A Minibinder for a Response Regulator Receiver Domain, Round by Round

The target is a response regulator receiver domain-containing protein from Aureimonas.

Target sequence: MIESPHLSGLAVLLVEDDPLIAGDTLEALEERGIAVTLARTFEEGRQAVERQRFQAAVIDIGLDEDRDALPLADTLQAAGVPFLFHTGLGERSALRSRFPRAPVCRKPCRPFHVVEGLRTVLAAAGRRSLAA

Starting binder sequence: GSRKATPEEIERAKRIMLEQANEILRKYGKPEISREELEKHFEPEGLYFQLQISEDFAILLRRKPDGKYVLYYRFGEEQGKIELN

In silico complex, binder last:
């Protein structure tokens, strides 16, 4: 029997400013029992991380995004919170080097692909925890 | 919310996406795609319809509750959102 990450009951941060994308992603995650905190800006995301612990995050980055997204991503990585990027940007080697465990779900993609990306990062985090 | 699209909804989505994909391709001076090429890359999920033509060209069509469509696209470093009637 292969165990998949259990999603129900997890707290997940979603950083997304497009209301339709945010609503669709939130619905897909909530259908699986996830408690989603939506932040429409990186500043809202930063404040949310200060107020509570999350088991994972989904982070949008825009074309100028490395400057705005990097502090939040650094904070999540330092806290051991797994995350993925949900972005229109192509993968860059610098981003991959700095955040080697953060996969990219490249926009536009269906909500299913975001959920699967989340399963991937949670599974990897669980393996690291067991190995410790 | 994850009902399957009917054959009629799928056919309509394919027509819209082919038209929009070729408008984007023409805007950027690229060759148009055929309906047959679209069929190879078309992936429905409920009322979402994805067309991943290449690593650098993708379109997502979403039917909104009011029956209208929104189309998201990425072409190279360009991305856009088109409200459709």
């Amino acid at each position: 029997m292969i165990e998949s990450p259990h999603l129900s009951g997890l707290a997940v941060l979603l950083v997304e400013d497009d209301p339709l994308i945010a609503g669709d992603t939130l619905e897909a995650l909530e259908e699986r029992g996830i408690a989603v905190t939506l932040a429409r800006t990186f500043e809202e995301g930063r404040q949310a991380v200060e107020r509570q612990r999350f088991q994972a995050a989904v982070i949008d980055i825009g074309l100028d995004e490395d400057r705005d997204a990097l502090p939040l991503a650094d904070t999540l990585q330092a806290a051991g919170v797994p995350f993925l990027f949900h972005t229109g940007l192509g993968e860059r080697s610098a981003l991959r080097s700095r955040f080697p465990r953060a996969p990219v779900c490249r926009k536009p993609c269906r909500p299913f692909h975001v959920v699967e990306g989340l399963r991937t990062v949670l599974a990897a985090a669980g393996r690291r925890s067991l190995a410790a | 919310g994850s009902r399957k699209a009917t054959p009629e909804e799928i056919e309509r989505a394919k027509r819209i996406m082919l038209e929009q994909a070729n408008e984007i391709l023409r805007k950027y001076g690229k060759p148009e795609i055929s309906r047959e090429e679209l069929e190879k890359h078309f992936e429905p999920e409920g009322l979402y319809f994805q067309l991943q033509i290449s690593e650098d060209f993708a379109i997502l069509l979403r039917r909104k509750p009011d029956g209208k469509y929104v189309l998201y696209y990425r072409f190279g470093e360009e991305q856009g959102k088109i409200e459709l009637n």

All the structures and binding outcomes discussed here come from computation; none has been measured in the laboratory.

1. Round 1 makes one substitution, Y73V, in strand 4 of the binder. Y73V leaves a binder predicted to be about equally good, so the template stays as it was. Tyr73 makes only slight contact with the target's Pro108, and Val73 has no lasting contact with the target at all. Little is lost because little was there, which plausibly explains the flat result.

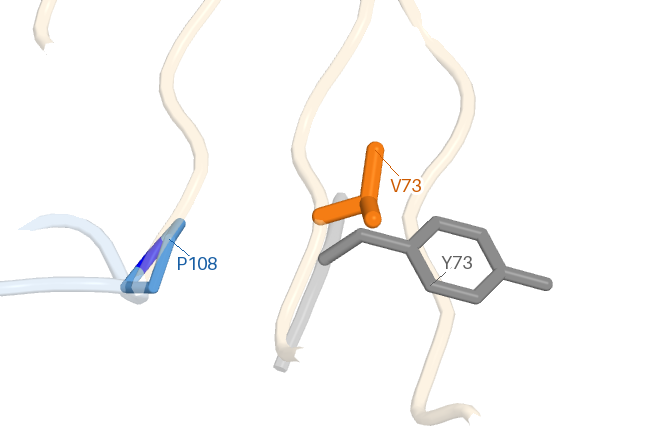
Y73V in the binder, with the old side chain in gray, the new one in orange and the target's Pro108 in blue. These views use one predicted model apiece and draw its polar contacts as dashes; the text counts only contacts that most of the models share.

2. Round 2 combines Q50F, in strand 2, with Y73W, in strand 4. With both substitutions, the binder is expected to bind more tightly, and the pair is carried into the template. Gln50 hydrogen-bonds through its side chain to the backbone of the target's Pro108 and Arg110, and also packs against Arg110. Phe50 gives up those hydrogen bonds and packs against Cys109, Arg110 and His113. Trp73 touches Pro108 only lightly, much as Tyr73 did, while the binder's Arg74 gains packing against the target's Lys107. The broad, nonpolar ring at position 50 may suit this surface better than an amide, though the round alone cannot divide the credit.

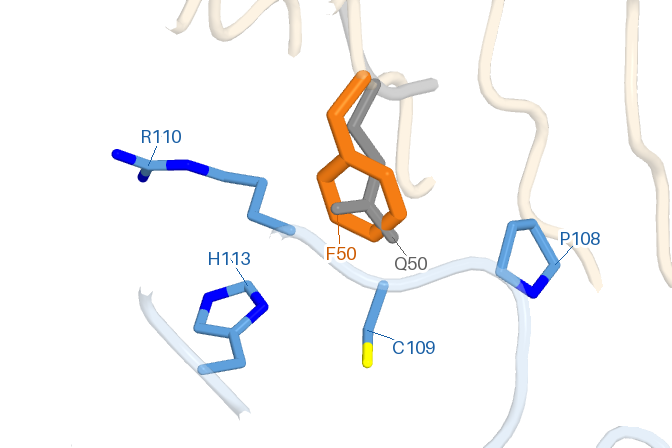
Q50F in the binder, with the target's Pro108, Cys109, Arg110 and His113.

3. Round 3 combines V70I, in strand 4, with Q79V, in strand 5. The interface with the target after V70I and Q79V is predicted to be about as stable as before, and neither substitution is kept. Ile70 packs against the target's Leu20, just as Val70 does, and Val79 stays against Gly88, where Gln79 sat. Elsewhere, the binder's Ala58 loses its packing against Pro108. Exchanging one branched nonpolar side chain for another at position 70 is a mild change, in keeping with the result.

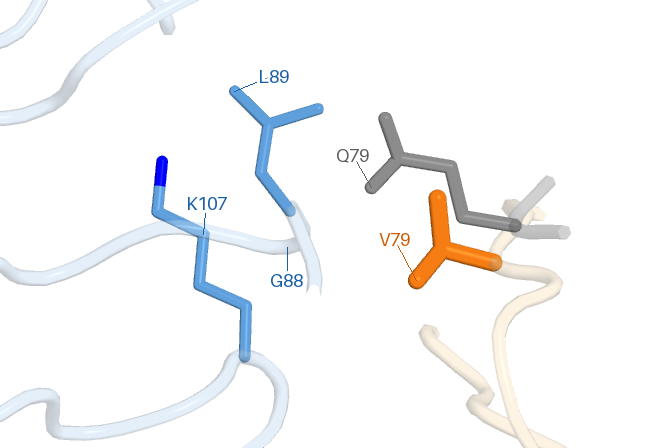
Q79V in the binder, with the target's Gly88, Leu89 and Lys107.

4. Round 4 makes one substitution, Y48S, in strand 2. Y48S leaves what is predicted to be a far stronger binder, and Ser48 enters the template. Tyr48 hydrogen-bonds to the target's Asp24 and packs against both Asp24 and Pro111. Ser48 keeps the hydrogen bond to Asp24 but loses the packing. Meanwhile the neighboring Phe50 gains packing against Pro111 and gives up its contact with His113. A likely reading is that the small serine leaves Pro111 to Phe50 while still offering Asp24 a polar partner.

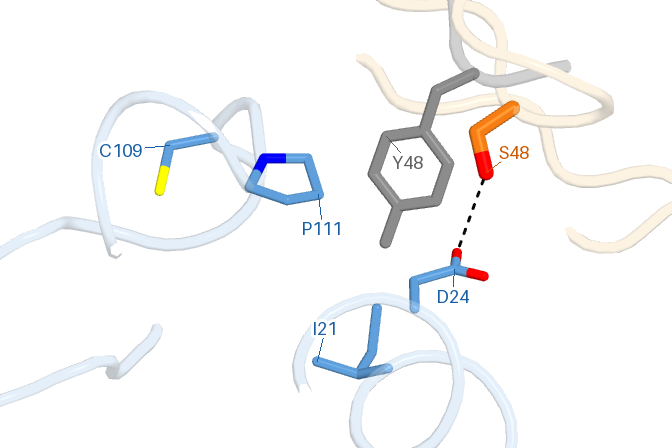
Y48S in the binder, with the target's Ile21, Asp24, Cys109 and Pro111.

5. Round 5 combines E45F, in strand 1, with R74K, in strand 4. With E45F and R74K together, the binder is expected to bind far less tightly, so the template is unchanged. In the template, Glu45 forms a salt bridge with the target's Arg110. Arg74 packs against Arg106 despite the like charges, and its side chain hydrogen-bonds to the backbone of Lys107. With the pair in place, the model no longer gives a binding arrangement it can trust, so there are no new contacts to compare. Phenylalanine cannot form the salt bridge to Arg110, which probably contributes, but the share owed to R74K remains unknown.

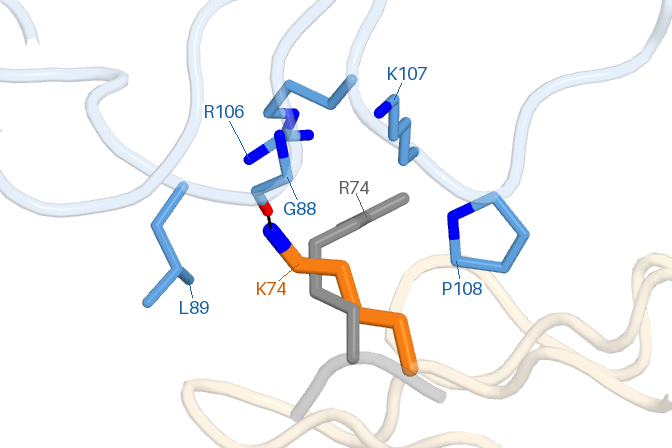
R74K in the binder, with the target's Gly88, Leu89, Arg106, Lys107 and Pro108.

6. Round 6 combines E45D, in strand 1, with F50Q, in strand 2. The interface with the target after these two substitutions is predicted to be far less stable, and the template stands. Asp45 carries the same charge as Glu45 but is shorter; it loses the salt bridge and only grazes Arg110 and Pro111. Gln50 hydrogen-bonds to the backbone of Pro108 and packs against Arg110, but no longer packs against Cys109 or Pro111. A new salt bridge between the binder's Asp56 and the target's Arg106 does not make up the difference. Lost reach at position 45 and lost nonpolar contact at position 50 are both plausible causes, and this round cannot separate them.

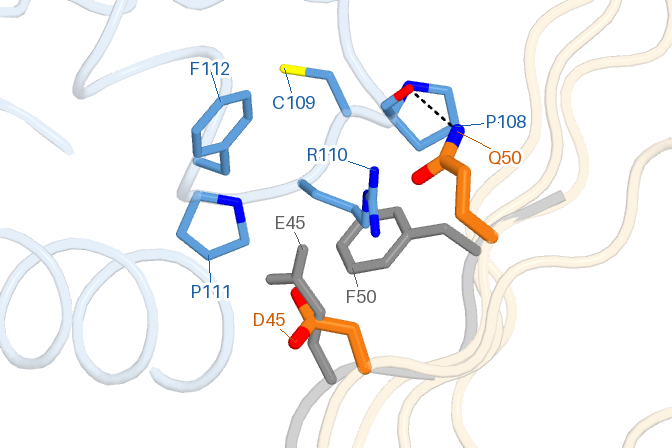
F50Q and E45D in the binder, with the target's Pro108, Cys109, Arg110, Pro111 and Phe112.

7. Round 7 makes one substitution, E43R, in strand 1. E43R leaves what is predicted to be a far weaker binder, and Glu43 stays. In the template, Glu43 packs against the target's Arg110. With Arg43, the model finds no arrangement it trusts. The substitution sets a positive charge where a negative one faced Arg110, so repulsion is the likely explanation.

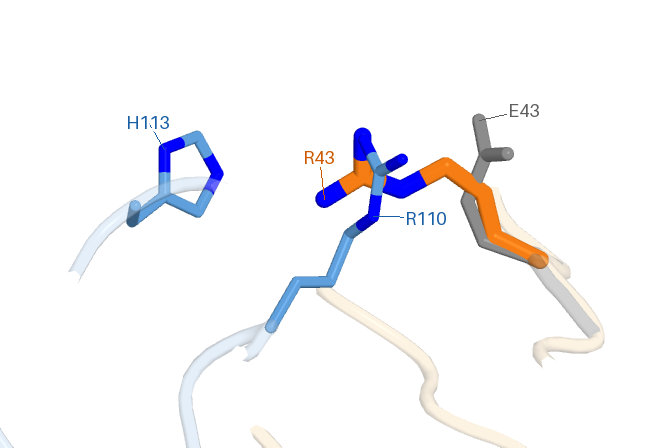
E43R laid onto the earlier design's pose, with the target's Arg110 and His113.

8. Round 8 combines G1S, in the loop at the start of the chain, with L60A, in strand 3. With G1S and L60A, the binder is expected to bind more tightly, and both enter the template. Ser1 touches the target's Glu27 as lightly as Gly1 did, and Ala60 still packs against Pro108, as Leu60 did. The gains appear elsewhere: the binder's Glu45 adds packing against Pro111 and a side-chain hydrogen bond to the backbone of Phe112, and Arg62 adds packing against Ile21. Perhaps the interface has little need of leucine's extra bulk at position 60, but the two substitutions are not tested apart.

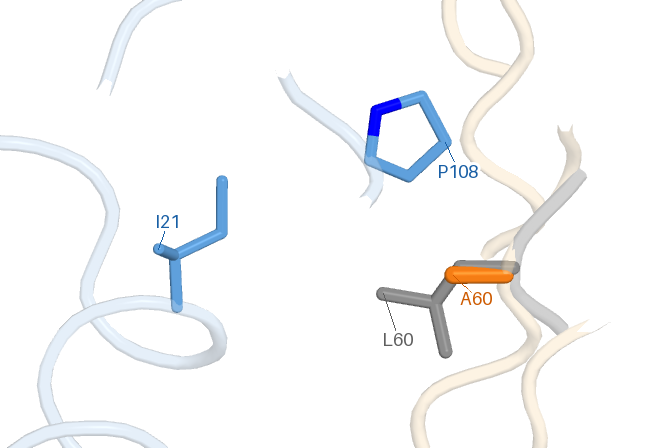
L60A in the binder, with the target's Ile21 and Pro108.

9. Round 9 combines T6S, in a loop near the start of the chain, with F50Q, in strand 2. The interface with the target after T6S and F50Q is predicted to be far less stable, so Thr6 and Phe50 are retained. Neither Thr6 nor Ser6 has lasting contact with the target. Phe50 packs against Cys109, Arg110 and Pro111, whereas Gln50 keeps only Arg110. The binder's Arg62 gains packing against Asp24 but loses Ile21, and Tyr72 picks up Pro108. The loss of nonpolar contact at position 50 is the likelier cause, since position 6 does not meet the target.

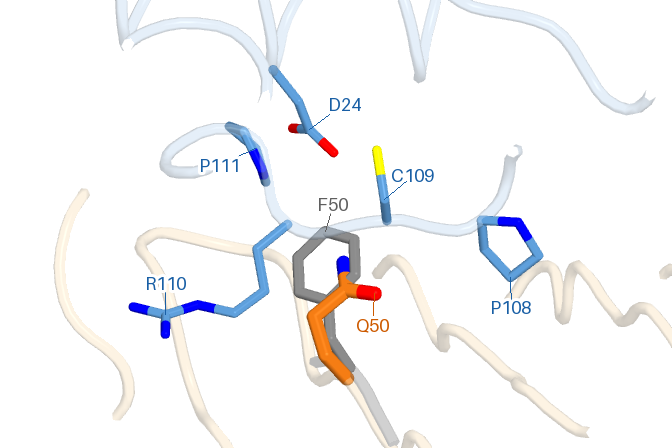
F50Q in the binder, with the target's Asp24, Pro108, Cys109, Arg110 and Pro111.

10. Round 10 combines F50Y, in strand 2, with W73M, in strand 4. F50Y and W73M together leave what is predicted to be a weaker binder, and the template is kept. Tyr50 packs against the same three target residues as Phe50: Cys109, Arg110 and Pro111. Met73 touches Pro108 only lightly, as Trp73 does. Tyr72 gains packing against Pro108, while Arg62 loses Ile21. These contacts do not clearly account for the decline, and nothing here shows which substitution is responsible.

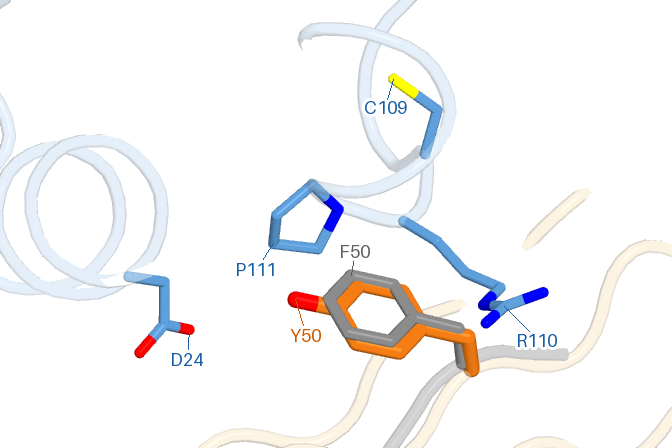
F50Y in the binder, with the target's Asp24, Cys109, Arg110 and Pro111.

11. Round 11 combines E45R, in strand 1, with E77F, in the loop between strands 4 and 5. With both in place, the binder is expected to bind less tightly, and neither is adopted. Glu45 has a salt bridge with the target's Arg110, a hydrogen bond to the backbone of Phe112, and packing against Arg110, Pro111 and Phe112. Arg45 turns to a salt bridge with Glu31 and keeps only the packing against Pro111. Glu77 has a salt bridge with Arg106; Phe77 merely brushes Gly90 and Arg106. The binder's Glu43 gains a salt bridge with Arg110, Tyr72 gains Pro108, and Arg74 gains Lys107. The loss of two acidic partners for target arginines plausibly outweighs these gains.

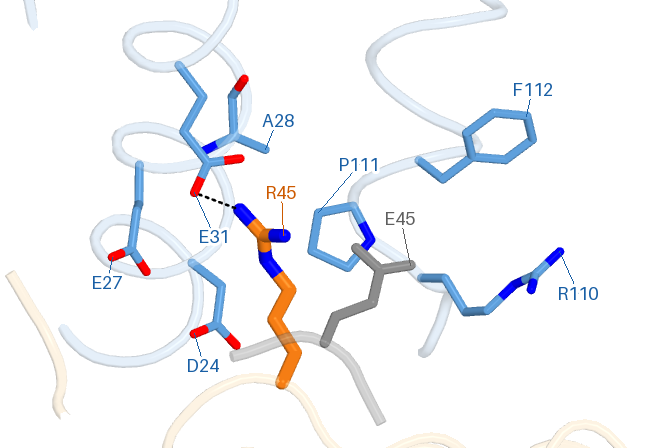
E45R in the binder, with the target's Asp24, Glu27, Ala28, Glu31, Arg110, Pro111 and Phe112.

12. Round 12 combines E43G, in strand 1, with A58P, in strand 3. The interface with the target after E43G and A58P is predicted to be far less stable, and the template is unchanged. Glu43 packs against the target's Arg110, and Ala58 against Pro108. With the pair, the model offers no dependable binding arrangement. Proline lacks the backbone N-H that strands use for hydrogen bonding, so A58P may disturb the binder itself, though the loss of Glu43 could matter as well.

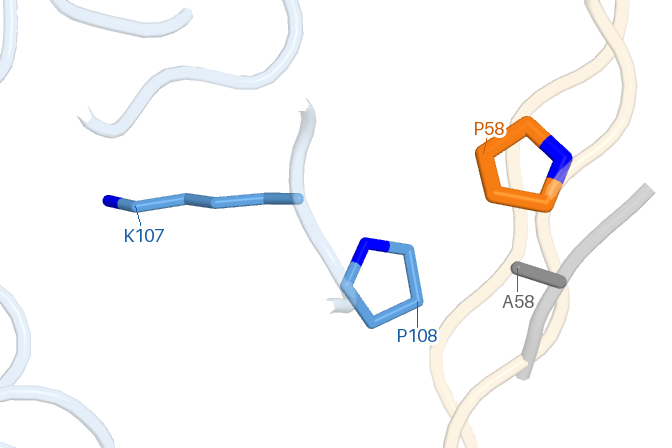
A58P laid onto the earlier design's pose, with the target's Lys107 and Pro108.

13. Round 13 combines S48R, in strand 2, with I59L, in strand 3. S48R and I59L leave what is predicted to be a far weaker binder, so both are dropped. Ser48 hydrogen-bonds to the target's Asp24. Arg48 packs against Asp24 and forms salt bridges with both Asp24 and Glu27. Leu59 makes the same slight contact with Pro108 as Ile59. However, Glu45 loses its packing against Arg110 and Pro111, and Arg62 loses Ile21. The new salt bridges seem not to repay what the long arginine displaces, if S48R is indeed the cause.

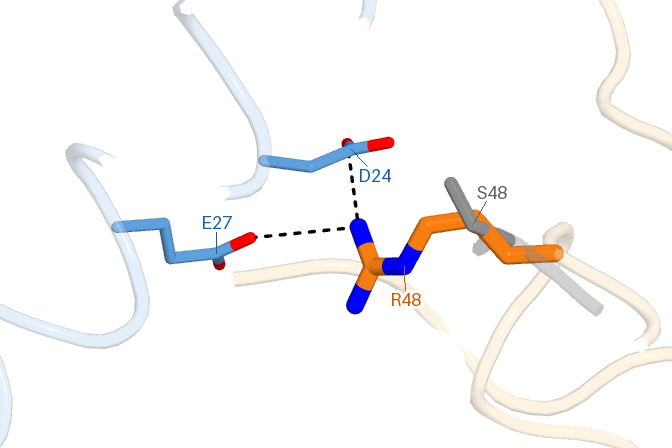
S48R in the binder, with the target's Asp24 and Glu27.

14. Round 14 makes one substitution, S1R, in the loop at the start of the chain. With S1R, the binder is expected to bind about as tightly as before, and Ser1 stays. Both Ser1 and Arg1 touch the target's Glu27 only lightly. Arginine's charge is opposite to that of Glu27, but no salt bridge appears, which fits the lack of benefit.

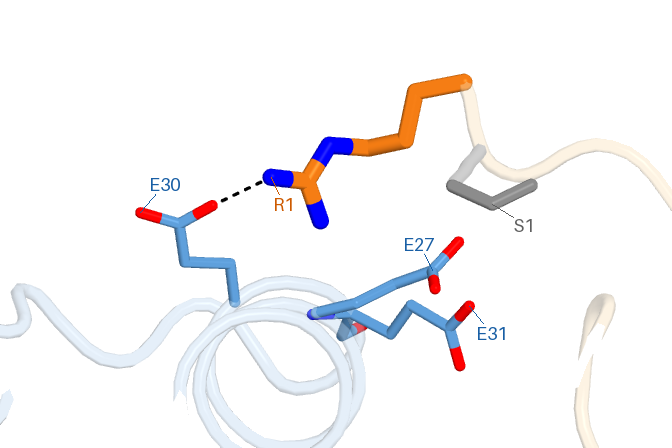
S1R, with the old binder laid onto the new pose, and the target's Glu27, Glu30 and Glu31.

15. Round 15 combines S2P, in the same loop, with Q20E, in helix 1. The interface with the target after S2P and Q20E is predicted to be about as stable as before, and neither is carried forward. Ser2 touches the target's Glu27 lightly, whereas Pro2 packs against Glu27 and Glu31. Position 20 has no lasting target contact with either residue. Glu45 loses its packing against Arg110, which may offset the gain at position 2.

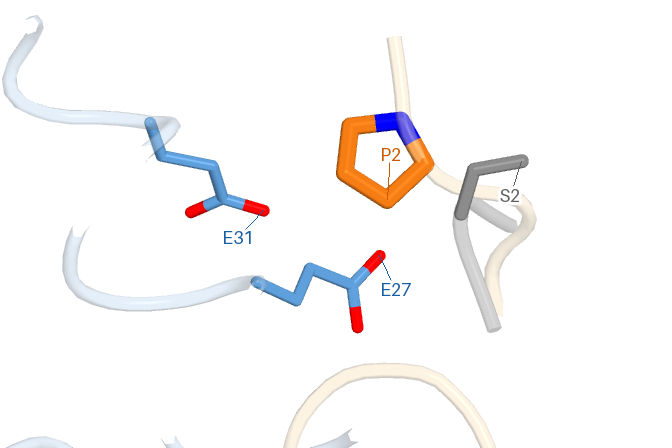
S2P in the binder, with the target's Glu27 and Glu31.

16. Round 16 combines E77L, in the loop between strands 4 and 5, with Q79M, in strand 5. E77L and Q79M leave what is predicted to be a far weaker binder, and the template is kept. Glu77 has a salt bridge with the target's Arg106, and Gln79 packs against Gly88. With the pair, the model again yields no reliable binding arrangement. Leucine cannot pair with Arg106, a probable part of the cause, but the effect of Q79M is not isolated.

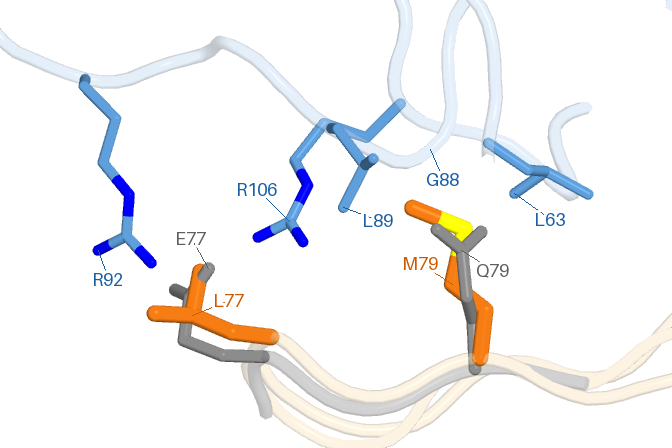
Q79M and E77L laid onto the earlier design's pose, with the target's Leu63, Gly88, Leu89, Arg92 and Arg106.

17. Round 17 combines S48Y, in strand 2, with E77D, in the loop between strands 4 and 5. With these two, the binder is expected to bind less tightly, and the template is unchanged. Tyr48 leaves Asp24, hydrogen-bonds to the backbone of the target's Cys109, and packs against Cys109, Arg110 and Pro111. Phe50 loses Pro111, Glu45 loses its packing against Arg110, and Arg62 exchanges Ile21 for Asp24. Asp77 only skims Gly90 and Arg106, without the salt bridge of Glu77. Glu43 gains a salt bridge with Arg110, and Tyr72 gains Pro108. Tyrosine's bulk at position 48 and aspartate's shorter reach at position 77 are both plausible causes.

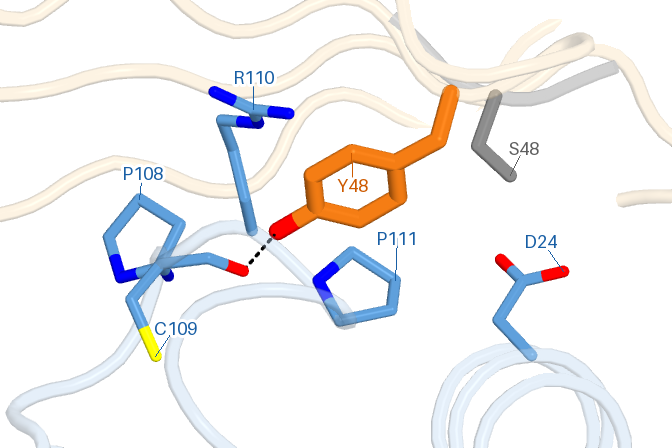
S48Y in the binder, with the target's Asp24, Pro108, Cys109, Arg110 and Pro111.

The overall best is the template set in round 8. It differs from the starting binder by G1S, Y48S, Q50F, L60A and Y73W, and is predicted to bind far more strongly.

Final binder sequence: SSRKATPEEIERAKRIMLEQANEILRKYGKPEISREELEKHFEPEGLSFFLQISEDFAIALRRKPDGKYVLYWRFGEEQGKIELN

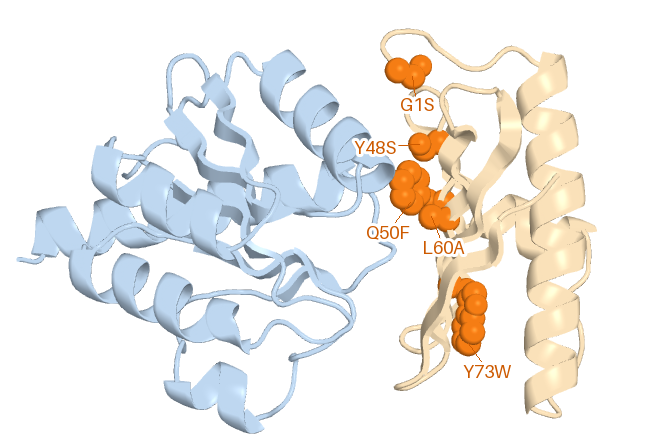
The whole final complex, with the target in pale blue, the binder in pale orange, and the side chains that differ from the start as orange spheres.

What this target wants from a binder

The predictions favor a nonpolar aromatic at position 50, packed against the target's Cys109, Arg110 and Pro111. Phenylalanine does best there; both rounds that return glutamine fare far worse, and tyrosine appears only in a weaker pair. Beside it, position 48 favors a small polar residue. Serine keeps the hydrogen bond to Asp24, and Y48S succeeds alone, while arginine and tyrosine both come with weaker predictions, each alongside another substitution.

The target's arginines favor glutamates. At position 43, facing Arg110, arginine should be avoided, as E43R shows alone. At position 45, phenylalanine, aspartate and arginine all appear in weaker pairs, which suggests that both the charge and the length of glutamate matter. Glu77, opposite Arg106, shows a similar pattern with phenylalanine, leucine and aspartate, again never tested alone.

Near Pro108, alanine serves at positions 58 and 60, and a proline at position 58 is best avoided. Arg62, Lys64 and Val70 meet Leu20; Arg62 also pairs with Asp24, while Tyr72 and Lys81 reach Asp18. Of these five, only Val70 is varied, and isoleucine seems acceptable there. Arg74, which meets Arg106 and Lys107, is safest left alone, since its one replacement comes in a failed pair. Positions 1 and 2 have little influence in these predictions, so effort is better spent on the strands that meet Asp24 and the stretch from Arg106 to Phe112.